# Varying a minibinder against an MPN domain-containing protein

The target is an MPN domain-containing protein from the Terrabacteria group.

Target sequence: MNEATTSAAAVLIAPEQVAEIYRYAEATYPDECCGILLGRDTAEGRVVERLLEIENTWDEVERRRRFLIQPQDLLRAEREGRRSGLDVLGFYHSHPDAPARPSEFDREHAWPWYSYLICGVVQGKAQTLTGWQLRADRSAYDEVWVG

Starting binder sequence: MILTEQEAYNIAKEFVEKIKAAETEEEKQAVIKFIFNKLLEATPESIQLFLKHLKDFMESGELTDFKAYMELKMQLLALKKAKQ

Predicted structure:
């Protein structure tokens, strides 16, 4: 249906925004951080213009898997975006001491259209940021350009 | 197909009303498919206009079914991208 146009969507994110994600990921280590990407979907890619942090209010066990965005978090993000003329492009989260690649849990709880950024944090230091998009049939992620 | 503001609003309202009336997941999926097909030939701008009204219904609380909202929204976003 839309495989050719959605599987190659780059995520355009400024260095200062990457640094913001890194600082947040390091501040929550060893727990996962998570947040929302607000911006614009353009012909050149998805341009991130704002980042929203999502407070992890789950218990200790669930915080290690706090990738699920609750309805109230997404509604707030869409409200914030509407006020600024921005769209929700997707989400970001960190992987403390784990590869910056989607887990099976991430795949089971992702939505196909959105962009997913994963920040790898190794022993408290954020070092990598990778981008992913779940295929329409939910079978696998495709890695996308982040820059 | 170019939608007016009122046409986009009316289609979004129809989705809300039919989702409220649906009692099973099968019925909800049928509603999603029905509304998607109405928009199949719509321009990207018209799809975006419809999505704006649908978001307003979520925000106002008239639409409460988050799963149905997300399923229709994502299919329409993919459709919009394919037309661009």
């Amino acid at each position: 249906m839309n495989e050719a146009t959605t599987s190659a969507a780059a995520v355009l994110i400024a260095p200062e925004q990457v640094a913001e994600i890194y600082r947040y990921a390091e501040a929550t280590y060893p727990d996962e951080c998570c947040g929302i990407l607000l911006g614009r979907d353009t012909a050149e890619g998805r341009v991130v213009e704002r980042l929203l942090e999502i407070e992890n209010t789950w218990d200790e066990v669930e915080r290690r898997r706090r990738f699920l965005i609750q309805p109230q978090d997404l509604l707030r993000a869409e409200r914030e975006g509407r006020r600024s003329g921005l769209d929700v492009l997707g989400f970001y989260h960190s992987h403390p001491d784990a590869p910056a690649r989607p887990s099976e849990f991430d795949r089971e709880h992702a939505w196909p259209w959105y962009s997913y950024l994963i920040c790898g944090v190794v022993q408290g230091k954020a070092q990598t940021l990778t981008g992913w998009q779940l295929r329409a049939d939910r079978s696998a992620y495709d890695e996308v350009w982040v820059g | 197909m170019i939608l007016t503001e009122q046409e986009a609003y009316n289609i979004a309202k129809e989705f809300v009303e039919k989702i409220k009336a649906a009692e099973t997941e099968e019925e909800k999926q049928a509603v999603i498919k029905f509304i998607f097909n109405k928009l199949l030939e719509a321009t990207p701008e018209s799809i975006q206009l419809f999505l704006k009204h649908l978001k307003d219904f979520m925000e106002s609380g008239e639409l409460t079914d988050f799963k149905a909202y997300m399923e229709l929204k994502m299919q329409l976003l993919a459709l919009k991208k394919a037309k661009q």

All structures here are computer models, and every effect on binding is predicted from them rather than measured.

## 1. K73L

K73L, in helix 4 of the binder, is predicted to diminish binding relative to the starting design. It trades a flexible, positively charged side chain for a hydrophobic one. Neither sequence can be placed reliably on the target, so contacts cannot explain the difference. The starting sequence remains the working design.

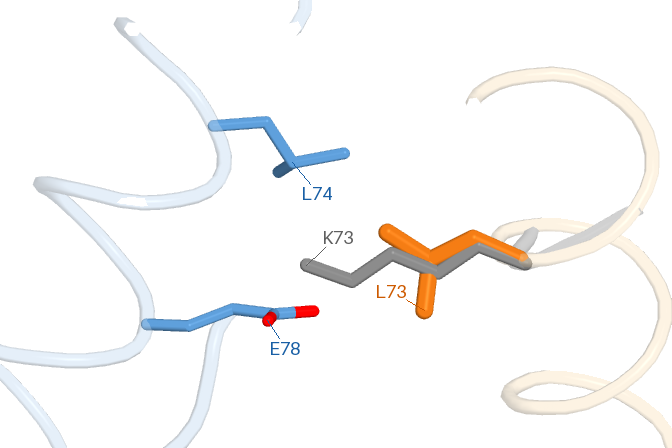
K73L with target L74 and E78, the old binder laid onto the new pose; the old side chain is gray, the new one orange and the target residues blue. Only one of the repeated predictions is pictured each time, with dashes for its possible hydrogen bonds; the text counts only contacts that most of the models share.

## 2. L79N

L79N, also in helix 4, gives a poorer predicted binder. Asparagine generally suits a helix less well than leucine, which may matter, but the binding geometry is uncertain both before and after. The binder keeps L79.

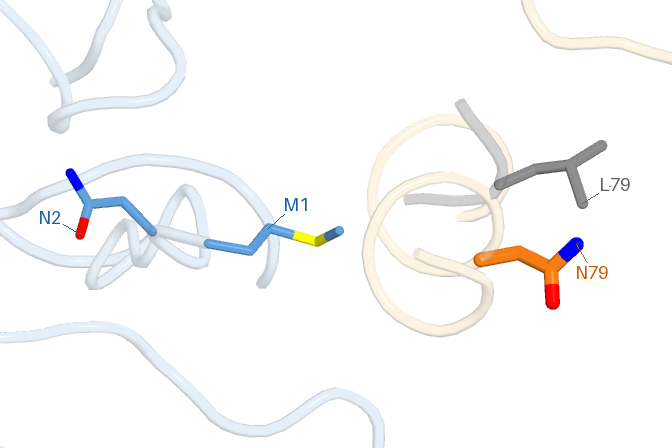
L79N, shown with target M1 and N2.

## 3. K55H

K55H, in helix 3, is predicted to boost binding greatly. The binder, previously without a reliable placement, now takes a defined position. Its H55 lies against target L75, E78 and R79, and hydrogen-bonds to the backbone of L75 and to R82.

Lysine would bring a positive charge close to these target arginines. Histidine is mostly neutral and can both donate and accept hydrogen bonds, which plausibly suits the site better. K55H enters the working design.

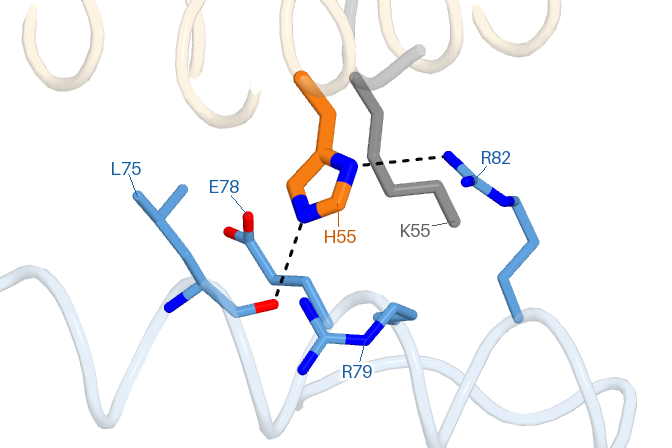
K55H among target L75, E78, R79 and R82.

## 4. F66R

With F66R, the design becomes a much poorer predicted binder. F66, in helix 4, rests against target P71 and L74, whereas the arginine variant has no dependable placement. A charged side chain is probably a bad substitute for an aromatic ring on this nonpolar patch. The mutation is dropped.

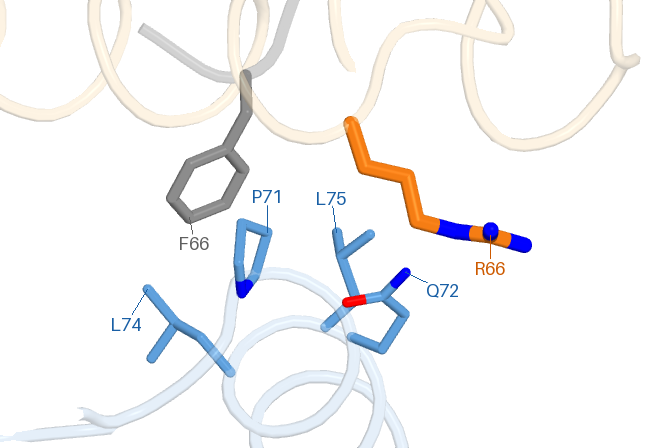
F66R with target P71, Q72, L74 and L75.

## 5. K52N

K52N, in helix 3, yields a much better predicted binder. Binder K52 simply leans on target R82; N52 keeps that contact and adds a backbone hydrogen bond with the same residue. Binder H55 loses its packing against target L75, evidently a tolerable cost.

Removing a positive charge beside an arginine may help, as may the new bond. The working design now carries K52N+K55H.

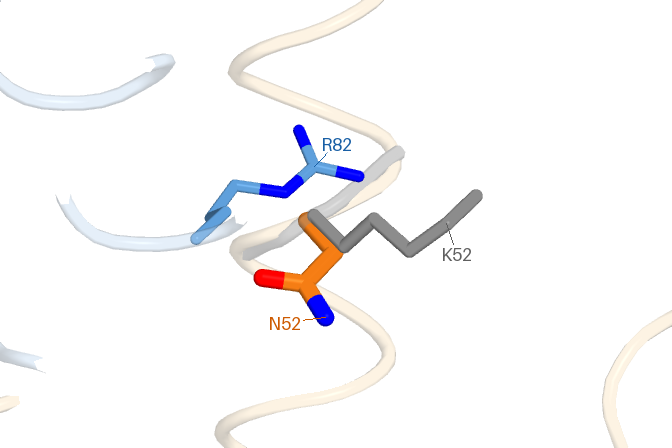
K52N beside target R82.

## 6. K73E+M74R

Together, K73E+M74R in helix 4 are predicted to diminish binding sharply. In the working design, K73 forms a salt bridge with target E78, and M74 sits against target W111 and Y114. The variant cannot be positioned with confidence.

Glutamate would face a like charge, and arginine would put a charge where a hydrophobic chain meets aromatic rings. Either could account for the loss, and neither is kept.

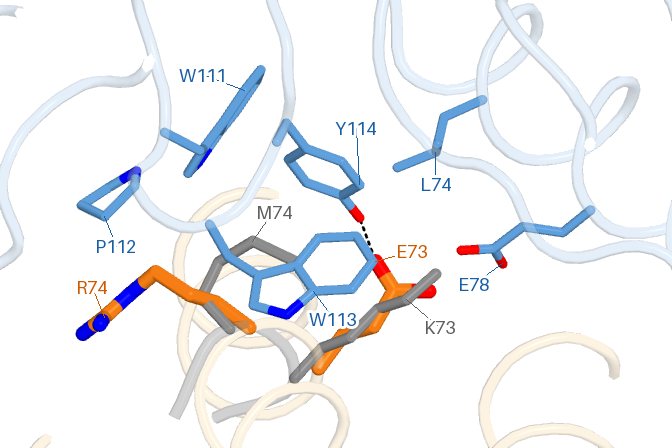
K73E+M74R with target L74, E78 and the stretch from W111 to Y114.

## 7. H55E+F66Y

H55E+F66Y makes a poorer predicted binder. Binder E55 forms a salt bridge with target R82, but it sits close to the negative charge of target E78 and lacks histidine's hydrogen bond to the L75 backbone. Binder Y66 still meets target P71 and L74, though it loses the contact F66 has with W111.

Charge repulsion is a reasonable suspect, but this pair does not separate the two effects. The working design is unchanged.

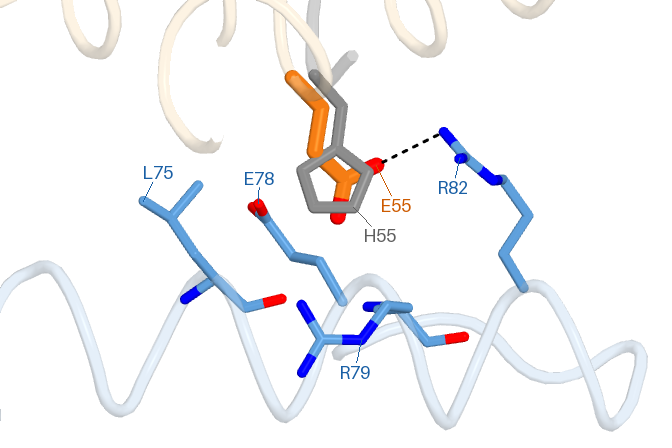
H55E among target L75, E78, R79 and R82.

## 8. A78G

A78G leaves predicted binding essentially unchanged. Alanine at this helix 4 position only grazes target W113, and so does glycine. The methyl group seems to add little to the interface, and the binder retains A78.

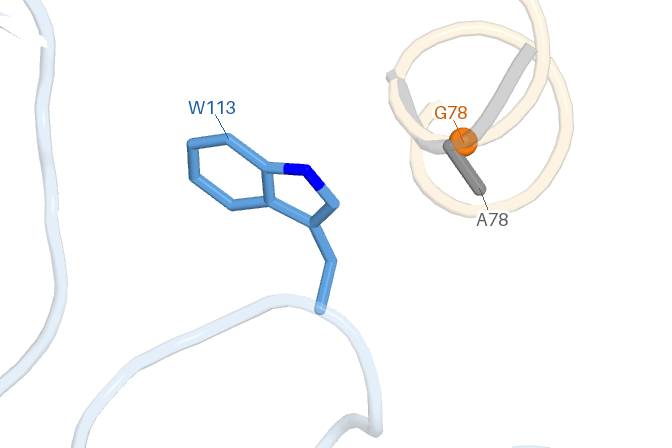
A78G next to target W113.

## 9. H55W

H55W is predicted to diminish binding severely. The tryptophan lies against target E78, R79 and R82 and hydrogen-bonds to E78, but histidine's bonds to the L75 backbone and R82 are gone. Farther away, binder Y69 loses its packing with target L75, as does binder K81 with target D41.

These distant losses suggest that the bulky ring disturbs how helix 4 is seated. H55 stays.

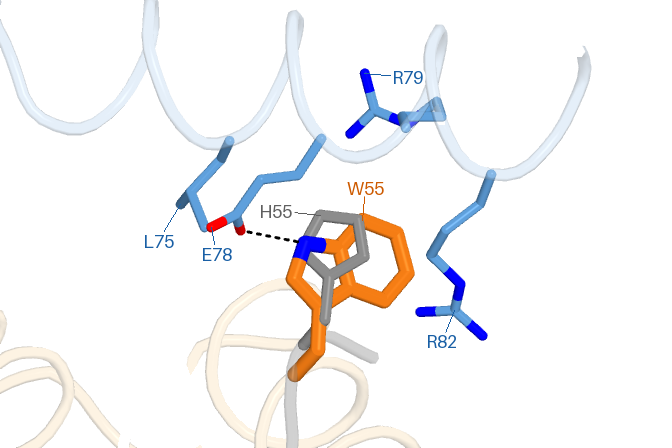
H55W with target L75, E78, R79 and R82.

## 10. M58R

M58R, in helix 3, produces a far poorer predicted binder. Locally the arginine looks attractive: it keeps methionine's contact with target L75 and adds a salt bridge to E78 and a hydrogen bond to the P71 backbone. Binder H55 also makes new interactions with target E78 and R82, and binder E59 with target L75.

However, the backbone hydrogen bond between binder N52 and target R82 disappears, and target L75 loses both its bond to binder H55 and its packing with binder Y69. The new contacts seem to displace a more favorable arrangement, and M58 is retained.

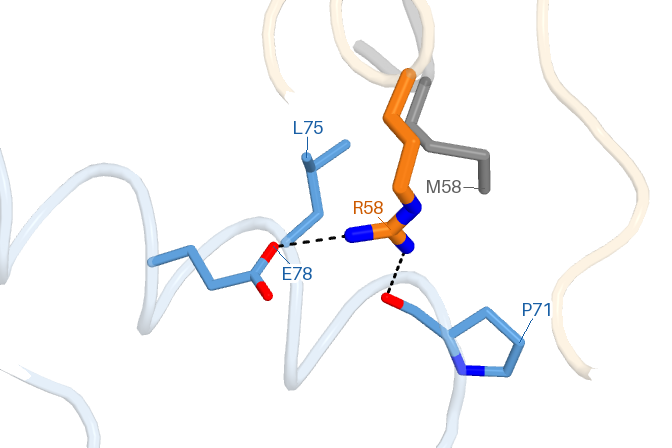
M58R with target P71, L75 and E78.

## 11. H55L

The H55L variant is a poorer predicted binder. Leucine touches only target E78, giving up the contact with R79 and the hydrogen bonds to the L75 backbone and R82. Extra packing between binder K73 and target E78 does not make up the difference. A purely hydrophobic side chain appears to underuse this polar site, and it is not adopted.

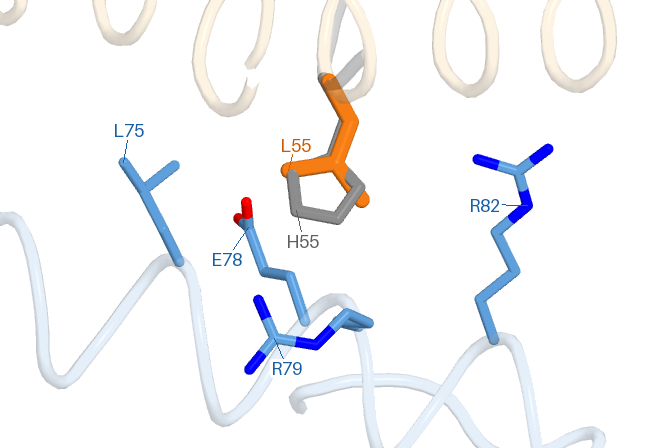
H55L among target L75, E78, R79 and R82.

## 12. K81N

Predicted binding holds about steady with K81N, near the end of helix 4. The lysine lies along target D41, forms a salt bridge with it and hydrogen-bonds to the backbone of target T42. Asparagine offers only a hydrogen bond to D41.

The contacts alone would suggest a loss; perhaps a salt bridge at the edge of the interface is worth little more than the bond replacing it. The working design keeps K81.

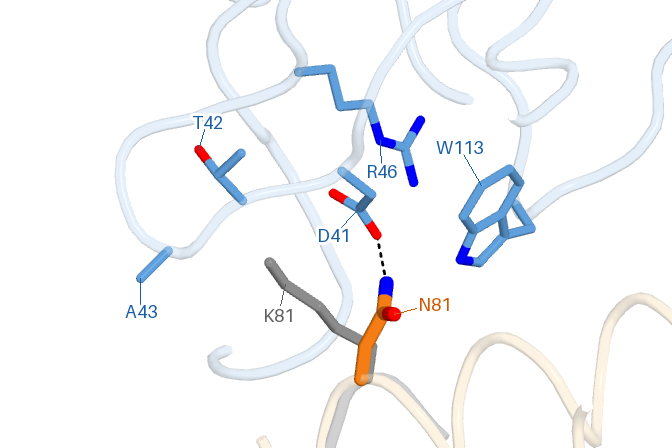
K81N with target D41, T42, A43, R46 and W113.

## 13. E59Q+A78W

E59Q+A78W is predicted to diminish binding. In helix 3, E59 rests against target R79 and forms a salt bridge with it, while neutral Q59 merely brushes target L75, R76 and R79. In helix 4, W78 reaches target S7 and W113, where alanine hardly makes contact, and binder K81 also comes against W113.

The lost charge pair may outweigh the added packing, although the tryptophan could carry a cost of its own. Both mutations are set aside.

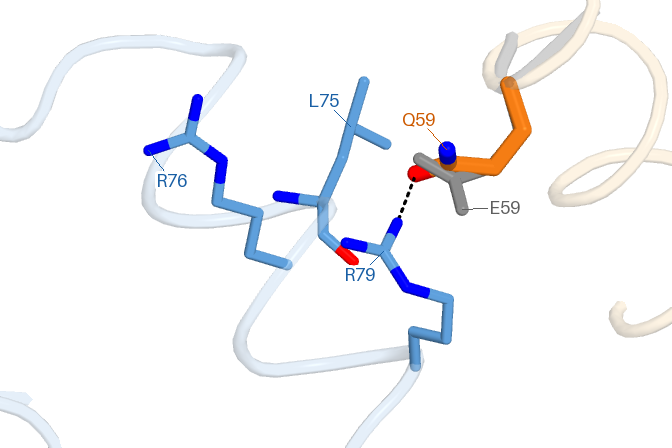
E59Q with target L75, R76 and R79.

## 14. D56S

D56S, in helix 3, results in a much poorer predicted binder. The aspartate forms a salt bridge with target R82, whereas serine makes no lasting contact with the target. Binder N52 also loses its packing and backbone hydrogen bond with R82. This suggests that D56 holds the arginine where N52 can engage it, and the aspartate stays.

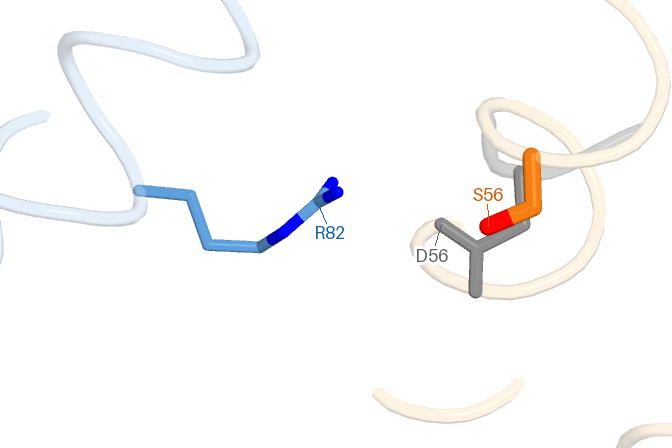
D56S beside target R82.

## 15. F66G+Y69L

The helix 4 pair F66G+Y69L is predicted to diminish binding greatly. Beforehand, binder F66 covers target P71, L74 and W111, while binder Y69 touches target L75 and hydrogen-bonds to E78. Afterward, the model gives no trustworthy arrangement of the complex.

Glycine removes the ring and tends to destabilize a helix, and leucine lacks tyrosine's hydroxyl. Their shares of the loss are unknown, and neither is carried forward.

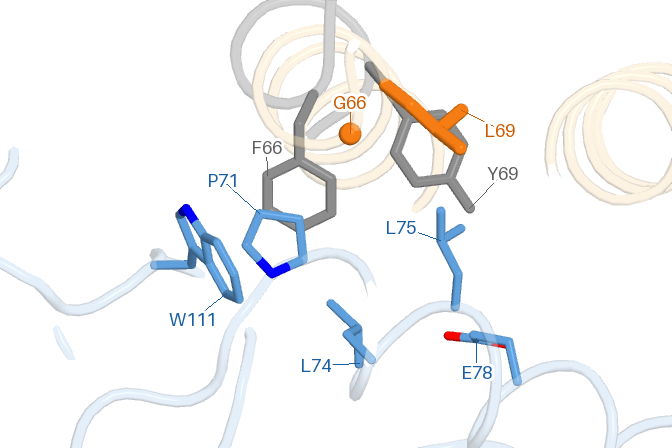
F66G+Y69L with target P71, L74, L75, E78 and W111.

## 16. H55F

H55F gives a poorer predicted binder. Phenylalanine contacts target L75, E78, R79 and R82, but its ring cannot make histidine's hydrogen bonds, and binder Y69 loses its packing with target L75. Filling this site with a flat ring is apparently not enough, so H55 remains.

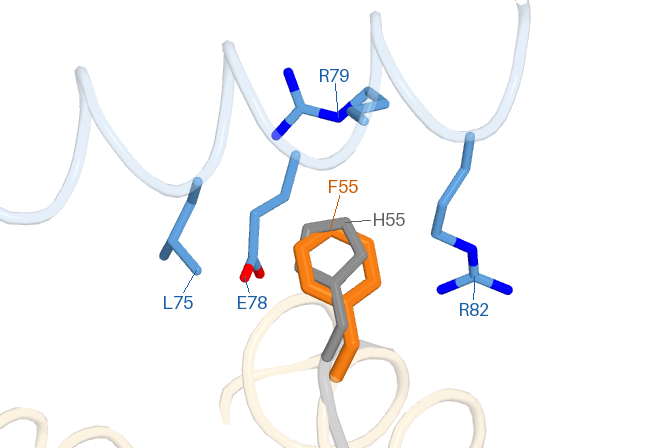
H55F among target L75, E78, R79 and R82.

## 17. F66Y+A78Y

F66Y+A78Y is predicted to boost binding. Binder Y66 keeps the contacts with target P71 and L74 but not W111. Binder Y78 turns alanine's glancing contact with target W113 into proper packing and a hydrogen bond to its backbone. Elsewhere in the binder, H55 regains its packing with target L75, D56 adds a salt bridge to target R79, and K73 hydrogen-bonds to target Y114.

Y78 has the more visible new contacts, but neither mutation is tested alone, so the gain belongs to the pair. Both join the working design.

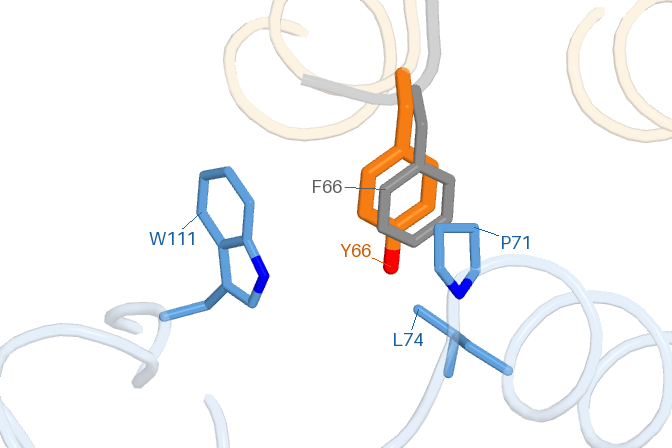
F66Y with target P71, L74 and W111.

## 18. D56W

Against the updated working design, D56W is a far poorer predicted binder. The aspartate's salt bridges to target R79 and R82 vanish, and tryptophan finds no stable contact in their place. Binder N52 again lets go of R82, and binder K73 loses its bond to target Y114.

Since small serine and large tryptophan fare similarly, the missing negative charge is the likely common cause. D56 is kept.

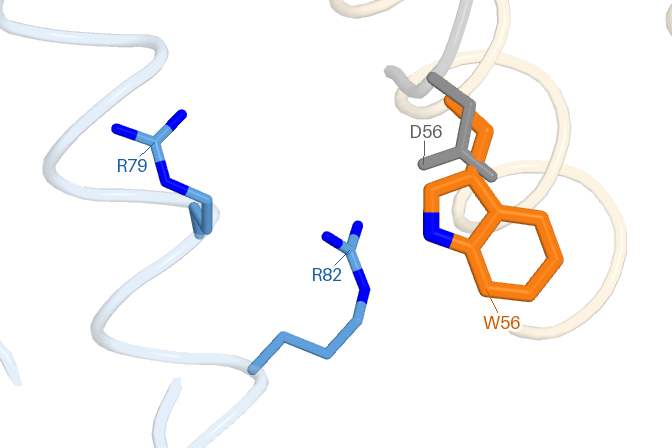
D56W with target R79 and R82.

## 19. E59Q+K81H

E59Q+K81H is predicted to diminish binding substantially. Binder Q59 only skims target L75 and R79, and R79 loses its salt bridges to both E59 and D56 of the binder. Binder H81 hydrogen-bonds to target D41 but lacks lysine's salt bridge, its bond to the T42 backbone and its packing with D41 and W113.

Both variants containing E59Q fare worse, while K81N was tolerated in an earlier working design. That casts suspicion on position 59 without isolating it. Neither mutation is adopted.

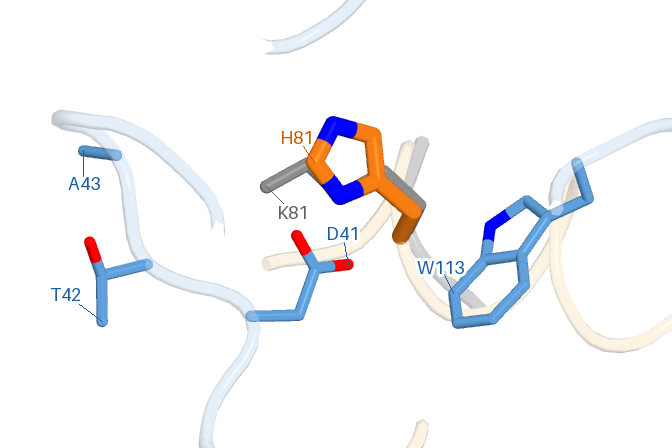
K81H with target D41, T42, A43 and W113.

## The final design and what the target wants

The best design of the series carries K52N+K55H+F66Y+A78Y. It is a far better predicted binder than the start, and its interface is modelled with confidence.

Final binder sequence: MILTEQEAYNIAKEFVEKIKAAETEEEKQAVIKFIFNKLLEATPESIQLFLNHLHDFMESGELTDYKAYMELKMQLLYLKKAKQ

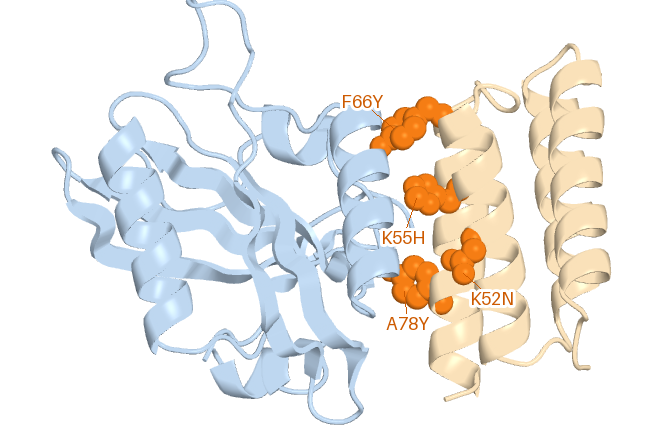
The whole final complex, with the target pale blue, the binder pale orange and the side chains that differ from the start as orange spheres.

On binder helix 3, the predictions favor a polar, acidic face toward target R79 and R82: neutral asparagine at 52, aspartate at 56 and, less certainly, glutamate at 59. At position 55 they prefer histidine to lysine, glutamate, leucine, phenylalanine and tryptophan, probably because its compact ring bonds to both the target L75 backbone and R82. Methionine at 58 supplies nonpolar contact with L75.

On helix 4, they favor aromatic and hydrophobic side chains. An aromatic ring at 66 covers target P71 and L74, and binder Y69 meets target L75 and E78, with binder K73 supplying a positive partner for E78. Binder M70, M74, L77 and Y78 line the target loop from W111 to Y114. Several of these assignments rest only on modelled contacts or paired mutations. Position 81, facing target D41, appears to accept lysine or asparagine.

The predictions argue against positive charge at binder positions 52, 55, 58 and 66, against excess bulk at 55, and against removing the acid at 56 or the rings at 66 and 69 together. They also disfavor new local contacts that come at the expense of the existing network around target L75 and R82.